The target is a DUF6973 domain-containing protein from Blastocatellia.

Target sequence: MSAYEQWNKLNPSEKLAIAQYPALGTAVPVAKDKAFAETVKRFGHQGRNDNSDAFRHCYWSALLTRDVGFLAAYAFTTAHEDVPSNPPAEKEMDLHNNMQGMVIGIRHKGSSDDQILSDACFSALAAGKLKVISP

Starting minibinder: DDDDDDDDDDDDDELDRLLEKLMKKVERVFKKAFKNGLGFPDVIRYSFKKLAHELKELRKVIPDDYLDFDDDDDDDDDDDFFRRVVQ

The predicted pose of the binder on its target:
């Protein structure tokens, strides 16, 4: 997918976050790709509002926070949830799970090992720390 | 008895406390921002103003620029912010 096509798929709030924190431009596609692949590996699918969705939001946010810092990650992951058609409960779930992931990213700041972040997000899910609407 | 396996616990306890404070503050910030009708760009701007103190505390125990924090700590009143934006 071209950089032009990737840019056109971003919502206006996401574009503003990238304009403010340009490192997001390269880091976001990497984090999304890793989170998609790991979610399919752990759950066998990519769901909506279920356990796999909660994990994906946690893990992509943890990766982003580790790689580009909390402020950039917070700006982008919050902007990502600016989807007018999403019900408020789904936005709240996604924002919560993104924040759990960002905390994990801060906690594991020195690690280049993606698996440590993935394991921490999966443990958070198993411990009931992530929000799930459709278990 | 000299049980030293909890040295990481002291650092983890302070970090855990600060991270829990940050999470609770973010929840309050989101609730207040949405209650006052902020659009998402303004939610983000409001968040960074309100989280400055918590991020400064956290930076003291995380020894690098992981947080990418600007030193723009201000005293802006919520009512002033909301008046500028929600009008």
């Amino acid at each position: 997918m071209s950089a032009y096509e990737q840019w056109n798929k971003l919502n206006p709030s996401e574009k503003l976050a990238i304009a403010q924190y340009p490192a997001l431009g390269t880091a976001v596609p990497v984090a999304k790709d890793k989170a998609f692949a790991e979610t399919v590996k752990r759950f066998g699918h990519q769901g909506r509002n279920d356990n796999s969705d909660a994990f994906r939001h946690c893990y992509w946010s943890a990766l982003l926070t580790r790689d580009v810092g909390f402020l950039a990650a917070y700006a982008f992951t919050t902007a990502h949830e600016d989807v007018p058609s999403n019900p408020p409960a789904e936005k709240e779930m996604d924002l919560h799970n993104n924040m759990q992931g960002m905390v994990i990213g801060i906690r594991h700041k020195g690690s280049s090992d993606d698996q440590i972040l993935s394991d921490a997000c999966f443990s958070a899910l198993a411990a009931g720390k992530l929000k799930v609407i459709s278990p | 008895d000299d049980d030293d396996d909890d040295d990481d616990d002291d650092d983890d306890d302070e970090l855990d406390r600060l991270l829990e404070k940050l999470m609770k503050k973010v929840e309050r910030v989101f609730k207040k921002a949405f209650k006052n009708g902020l659009g998402f760009p303004d939610v983000i701007r409001y968040s960074f103003k309100k989280l400055a103190h918590e991020l400064k505390e956290l930076r003291k125990v995380i020894p690098d620029d992981y947080l990418d924090f600007d030193d723009d700590d201000d005293d802006d009143d919520d009512d002033d912010f909301f008046r500028r934006v929600v009008q």

All structures and binding outcomes here are computed predictions, and none has been measured.

Real talk, is phenylalanine in place of the binder's Leu19 bad news for binding? Yes, predicted binding suffers badly. In the starting design, our reference, this first-helix leucine nestles against the target's Val103, Ile106 and Arg107. The variant has no reliable modelled placement, perhaps because a rigid ring cannot fit where the branched leucine does.

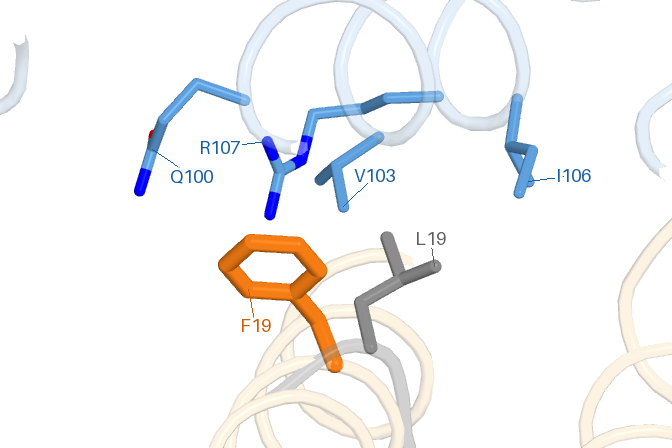
Phenylalanine (orange) in place of Leu19 (gray), overlaid on the earlier pose, with target residues including Val103, Ile106 and Arg107 in blue. The close-ups each come from a single predicted structure, whose polar contacts are dashed; the discussion ignores those that don't recur across predictions.

Is tryptophan in place of Phe48 likely to gain or lose affinity? It is predicted to lose a great deal. Phe48, on the second helix, rests against the target's Leu71 and Tyr74. With tryptophan, no convincing complex emerges, suggesting that the double ring is too bulky for this patch.

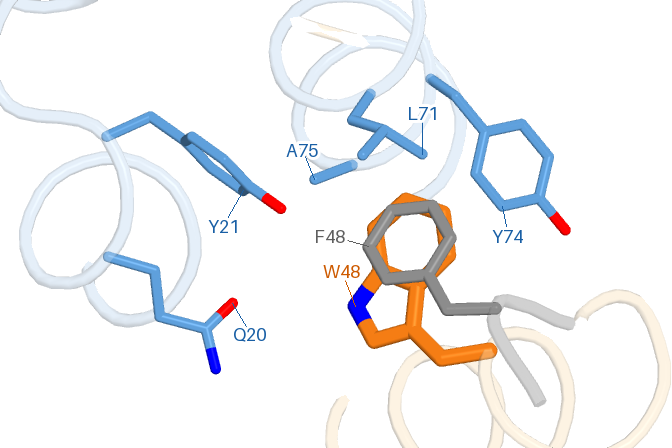
Tryptophan in place of Phe48, near target Tyr21, Leu71 and Tyr74.

Can I order glutamate in place of Asp76 without worrying about losing binding? Yes, predicted binding improves, and this variant becomes the reference. Neither acid at this loop position keeps hold of the target, and the binder's Phe40 loses touch with target Thr78, so the contacts don't explain the gain.

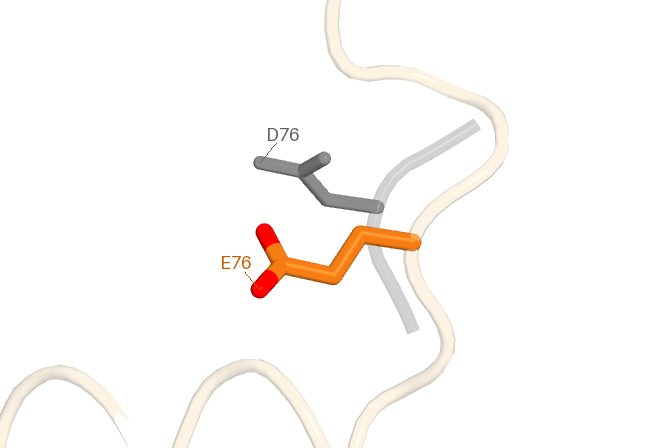
Glutamate in place of Asp76, with no target residue close enough to draw.

Is tyrosine in place of Phe40 something I'd regret ordering? No, it improves modelled binding. Both rings reach from a binder loop to the target's Ser13, Leu16, Ala17 and Ala79, but tyrosine also hydrogen-bonds to the backbone of target Ala75. Its hydroxyl probably adds a polar anchor without sacrificing the packing. The swap joins Glu76 in the reference.

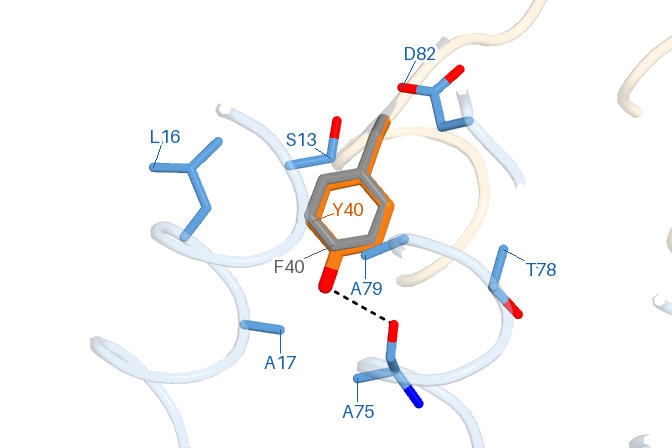
Tyrosine in place of Phe40, among target Ser13, Leu16, Ala17, Ala75 and Ala79.

Does phenylalanine in place of Leu15, with glutamine in place of Phe30, reduce affinity? Yes, computed affinity falls. On the first helix, Phe15 keeps leucine's contact with target Arg107 and adds Ile106. Phe30 spans the target's Tyr74, Thr78 and Leu95, whereas Gln30 reaches only Tyr74. The binder's Tyr40 also trades its hydrogen bond to target Ala75 for one to Asp82. This variant alone cannot tell us which swap is responsible.

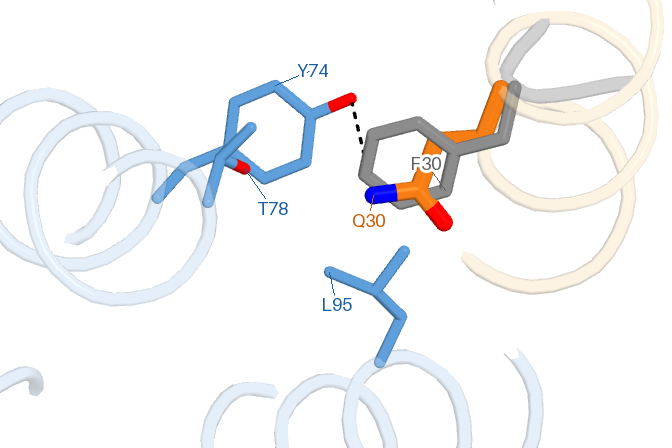
Glutamine in place of Phe30, beside target Tyr74, Thr78 and Leu95.

Is glutamine in place of Leu19, plus arginine in place of Tyr66, bad news? Yes, predicted binding drops sharply. Gln19 hydrogen-bonds to the target's Gln100 and Arg107 but gives up leucine's contact with Ile106. In a binder loop, Tyr66 lies against target Val68, Gly69 and Lys109, while arginine keeps only Lys109, bringing positive charges together. Repulsion and poorer hydrophobic packing may both contribute.

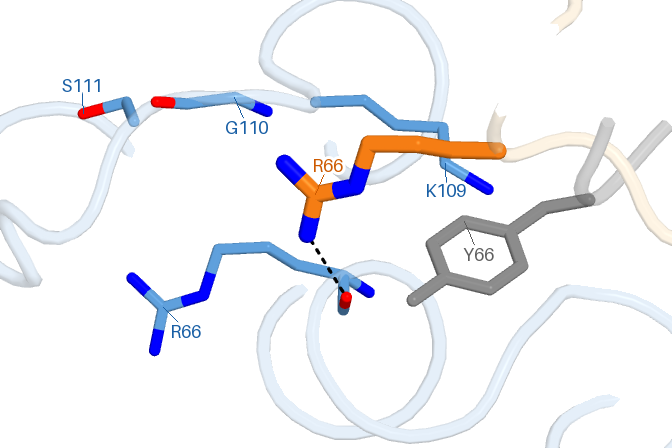
Arginine in place of Tyr66, near target Lys109 and Gly110, with the old binder overlaid on the new pose.

Would glutamate in place of Asp12, with tyrosine in place of Leu15, gain or lose affinity? The prediction is a large loss. On the first helix, Glu12 forms a salt bridge with target Arg107, which Asp12 only grazes, and Tyr15 adds a contact with target Val103. However, the binder's Asp16 switches its salt bridge from target Arg107 to Lys129, and binder Leu19 and Leu22 lose target Ile106 and Phe70, respectively. The new contacts may come at the expense of a better-seated helix.

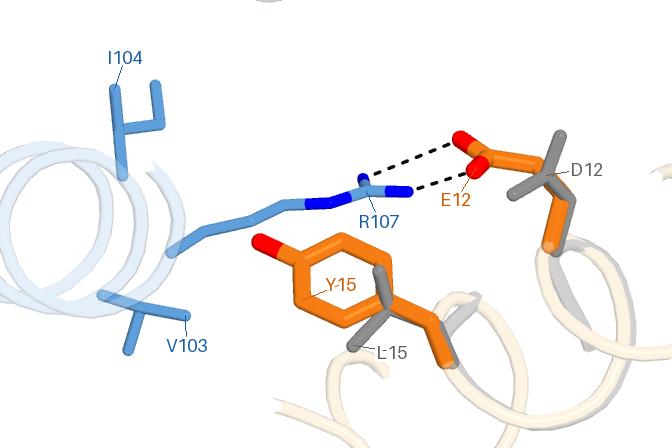
Glutamate in place of Asp12 and tyrosine in place of Leu15, near target Val103 and Arg107, with the old binder overlaid on the new pose.

Can I safely order glutamine in place of Arg45? Yes, binding is expected to hold steady, though the reference keeps arginine. Neither side chain at this second-helix position consistently touches the target, which may be why removing the charge matters little.

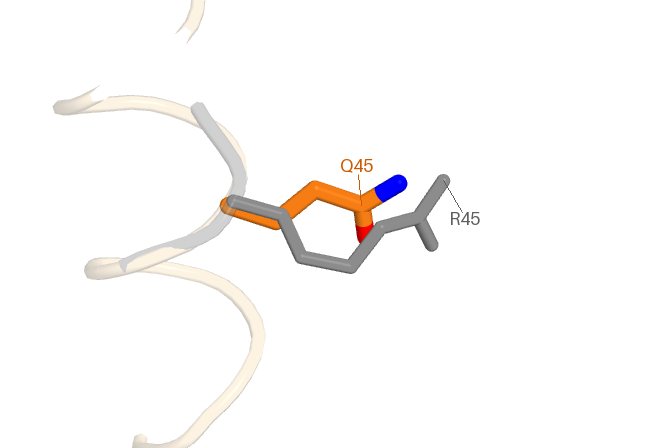
Glutamine in place of Arg45, with no target residue within drawing distance.

Would I regret serine in place of Phe48? Probably, since modelled binding gets worse. The small, polar serine loses the ring's contacts with target Leu71 and Tyr74. Together with the tryptophan result, this suggests a site that needs hydrophobic bulk but has limited room.

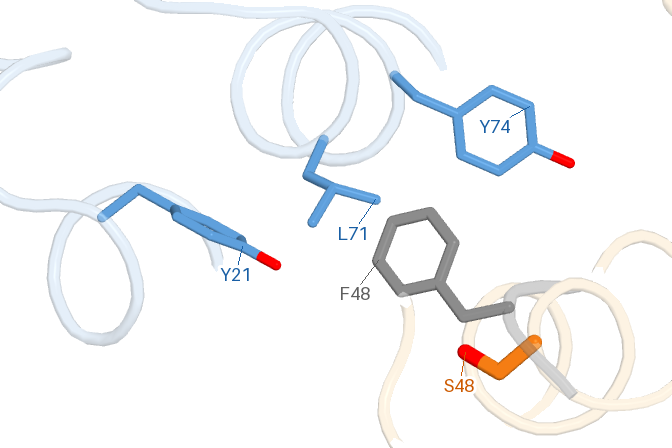
Serine in place of Phe48, with target Tyr21, Leu71 and Tyr74.

Does glutamine in place of Phe30, on its own, reduce affinity? No, predicted affinity is about level, and the reference stays. Gln30 loses target Thr78 but still lies against Tyr74 and Leu95, and a new hydrogen bond to Tyr74 may compensate. The earlier paired loss therefore seems to stem from the binder's Phe15, or from the combination.

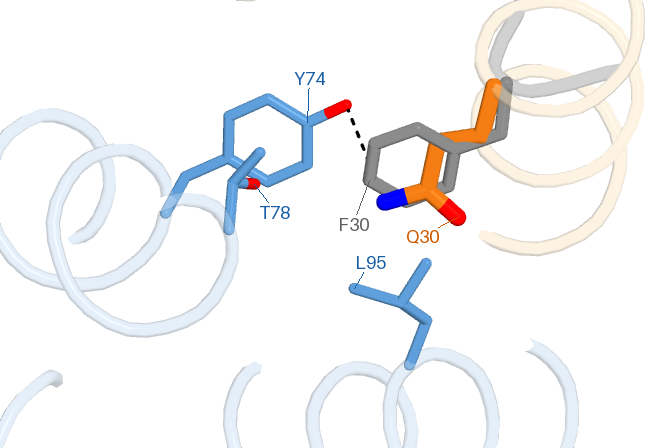
Glutamine in place of Phe30, facing target Tyr74, Thr78 and Leu95.

Honestly, are leucines in place of both Val26 and Phe30 bad news? Yes, computed binding suffers. On the first helix, Leu26 adds target Phe70 to valine's contacts with Tyr74 and Met99, while Leu30 retains only Tyr74. The binder's Leu22 loses target Phe70 and Met99, so the larger Leu26 may be displacing its neighbour, although neither swap is tested alone.

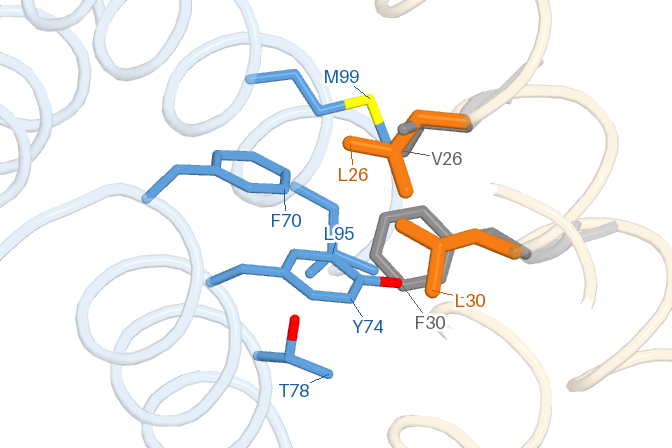
Leucines in place of Val26 and Phe30, against target Phe70, Tyr74, Leu95 and Met99.

Is tyrosine in place of Ile44, with tryptophan in place of Leu51, likely to gain or lose affinity? It is expected to lose heavily. Both original residues press from the second helix onto target Tyr74, with Ile44 also meeting Ala75 and Thr78. The variant cannot be placed with confidence, plausibly because one or both rings overcrowd the interface.

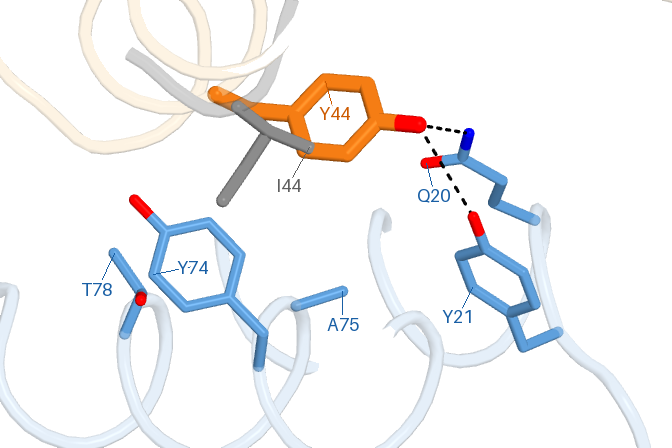
Tyrosine in place of Ile44, near target Tyr74, Ala75 and Thr78.

Can I order methionine in place of Leu67 without losing binding? Yes, modelled binding holds about steady. Either hydrophobic side chain reaches from the loop to target Phe70, and a lost contact between binder Asp64 and target Lys109 appears to cost little. The swap isn't carried forward.

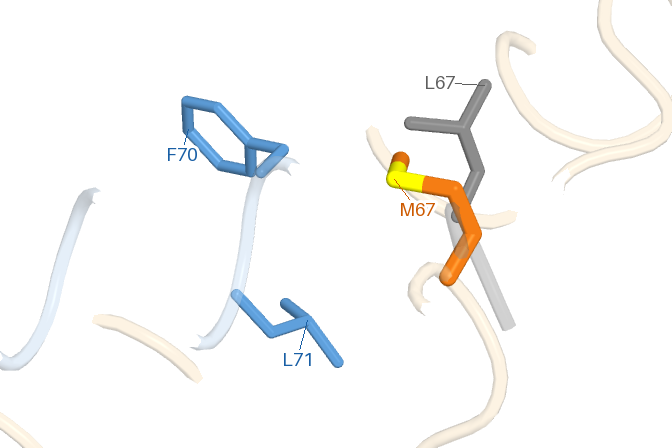
Methionine in place of Leu67, beside target Phe70 and Leu71.

Would I regret ordering tryptophan in place of Phe34 with histidine in place of Tyr66? Probably, as predicted binding weakens. On the first helix, Trp34 keeps target Lys91 but loses Leu95. His66 still touches target Gly69 and now hydrogen-bonds to Lys109, but loses Val68. The binder's Phe30 and Leu51 also come away from target Tyr74, so lost packing may outweigh the new bond.

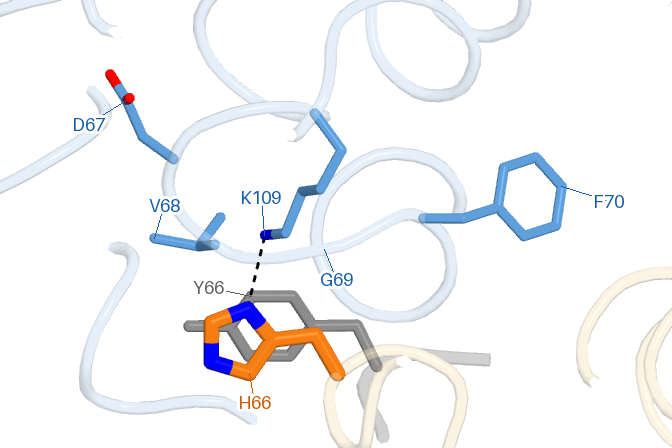
Histidine in place of Tyr66, near target Val68, Gly69 and Lys109.

Does asparagine in place of Leu55 reduce affinity? Yes, computed affinity plunges. Leu55, on the second helix, leans on target Phe70, and the variant finds no dependable binding arrangement. A polar amide is probably a poor partner for that hydrophobic ring.

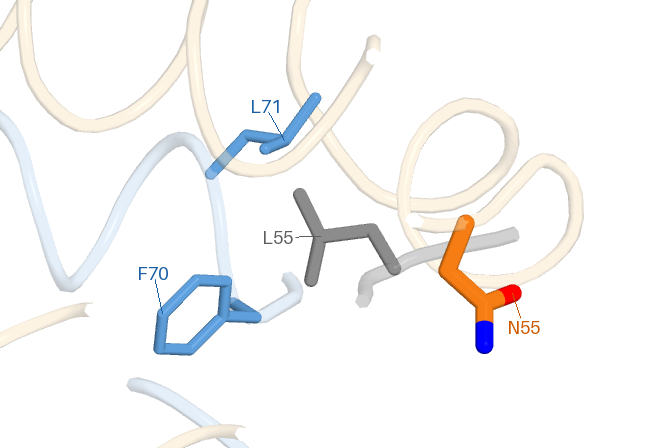
Asparagine in place of Leu55, overlaid on the earlier pose beside target Phe70 and Leu71.

Is alanine in place of Met23, with aspartate in place of Tyr66, bad news? No, good news: predicted binding rises, and both swaps enter the reference. On the first helix, Ala23 keeps target Met99 but lets go of Val103. Asp66 loses target Val68, keeps Gly69 and forms a salt bridge with Lys109, while the binder's Leu51 gains target Phe70. Charge pairing would fit the poorer variants carrying arginine or histidine here, but every swap at this position has a companion, so the credit stays with the pair.

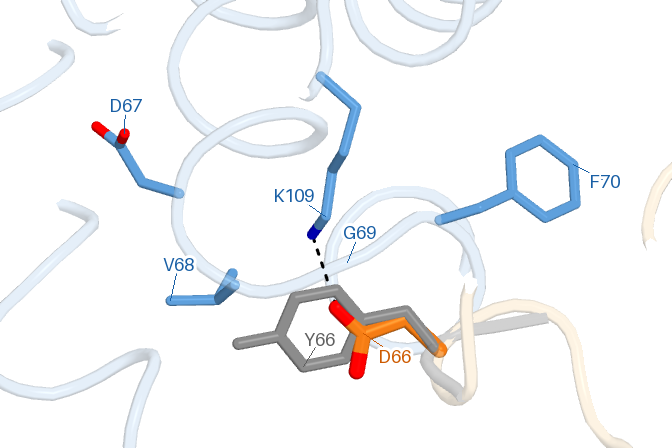
Aspartate in place of Tyr66, near target Val68, Gly69 and Lys109.

The best design overall carries Ala23, Tyr40, Asp66 and Glu76. It has a confidently modelled interface and is predicted to bind far better than the start.

Final sequence: DDDDDDDDDDDDDELDRLLEKLAKKVERVFKKAFKNGLGYPDVIRYSFKKLAHELKELRKVIPDDDLDFDDDDDDEDDDDFFRRVVQ

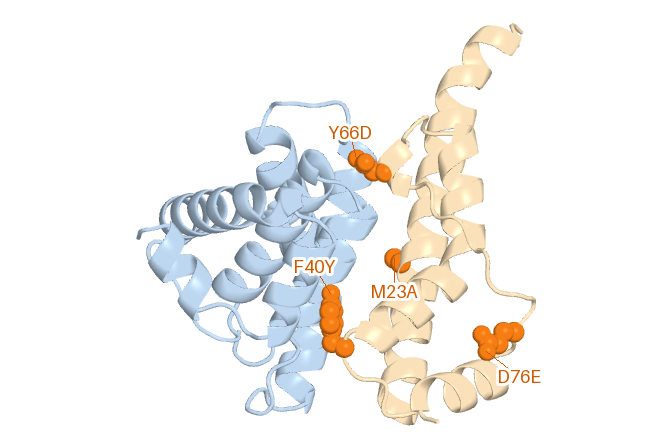
The whole final complex, with the target pale blue, the binder pale orange and side chains that differ from the start as orange spheres.

So what does this target want? The predictions favor two binder helices laying closely fitted hydrophobic side chains over its helical surface. That means Leu19 against target Val103 and Ile106, Ile44 and Phe48 around target Tyr74, and Leu51 and Leu55 on target Phe70. Polar contacts complete the favored arrangement: the binder's Tyr40 bonds to the backbone of target Ala75, and its Asp16 and Asp66 pair with target Arg107 and Lys109. The binder tolerates glutamine at position 30 or 45 and methionine at 67, and does better with glutamate at 76 for no visible reason.

The predictions argue against larger rings at binder positions 19 and 48, and against small polar residues at 48 and 55. Paired swaps also cast doubt on extra bulk at 15, 26, 34, 44 and 51, and on a positive charge facing target Lys109. A new hydrogen bond or salt bridge looks most promising when the surrounding packing largely survives it.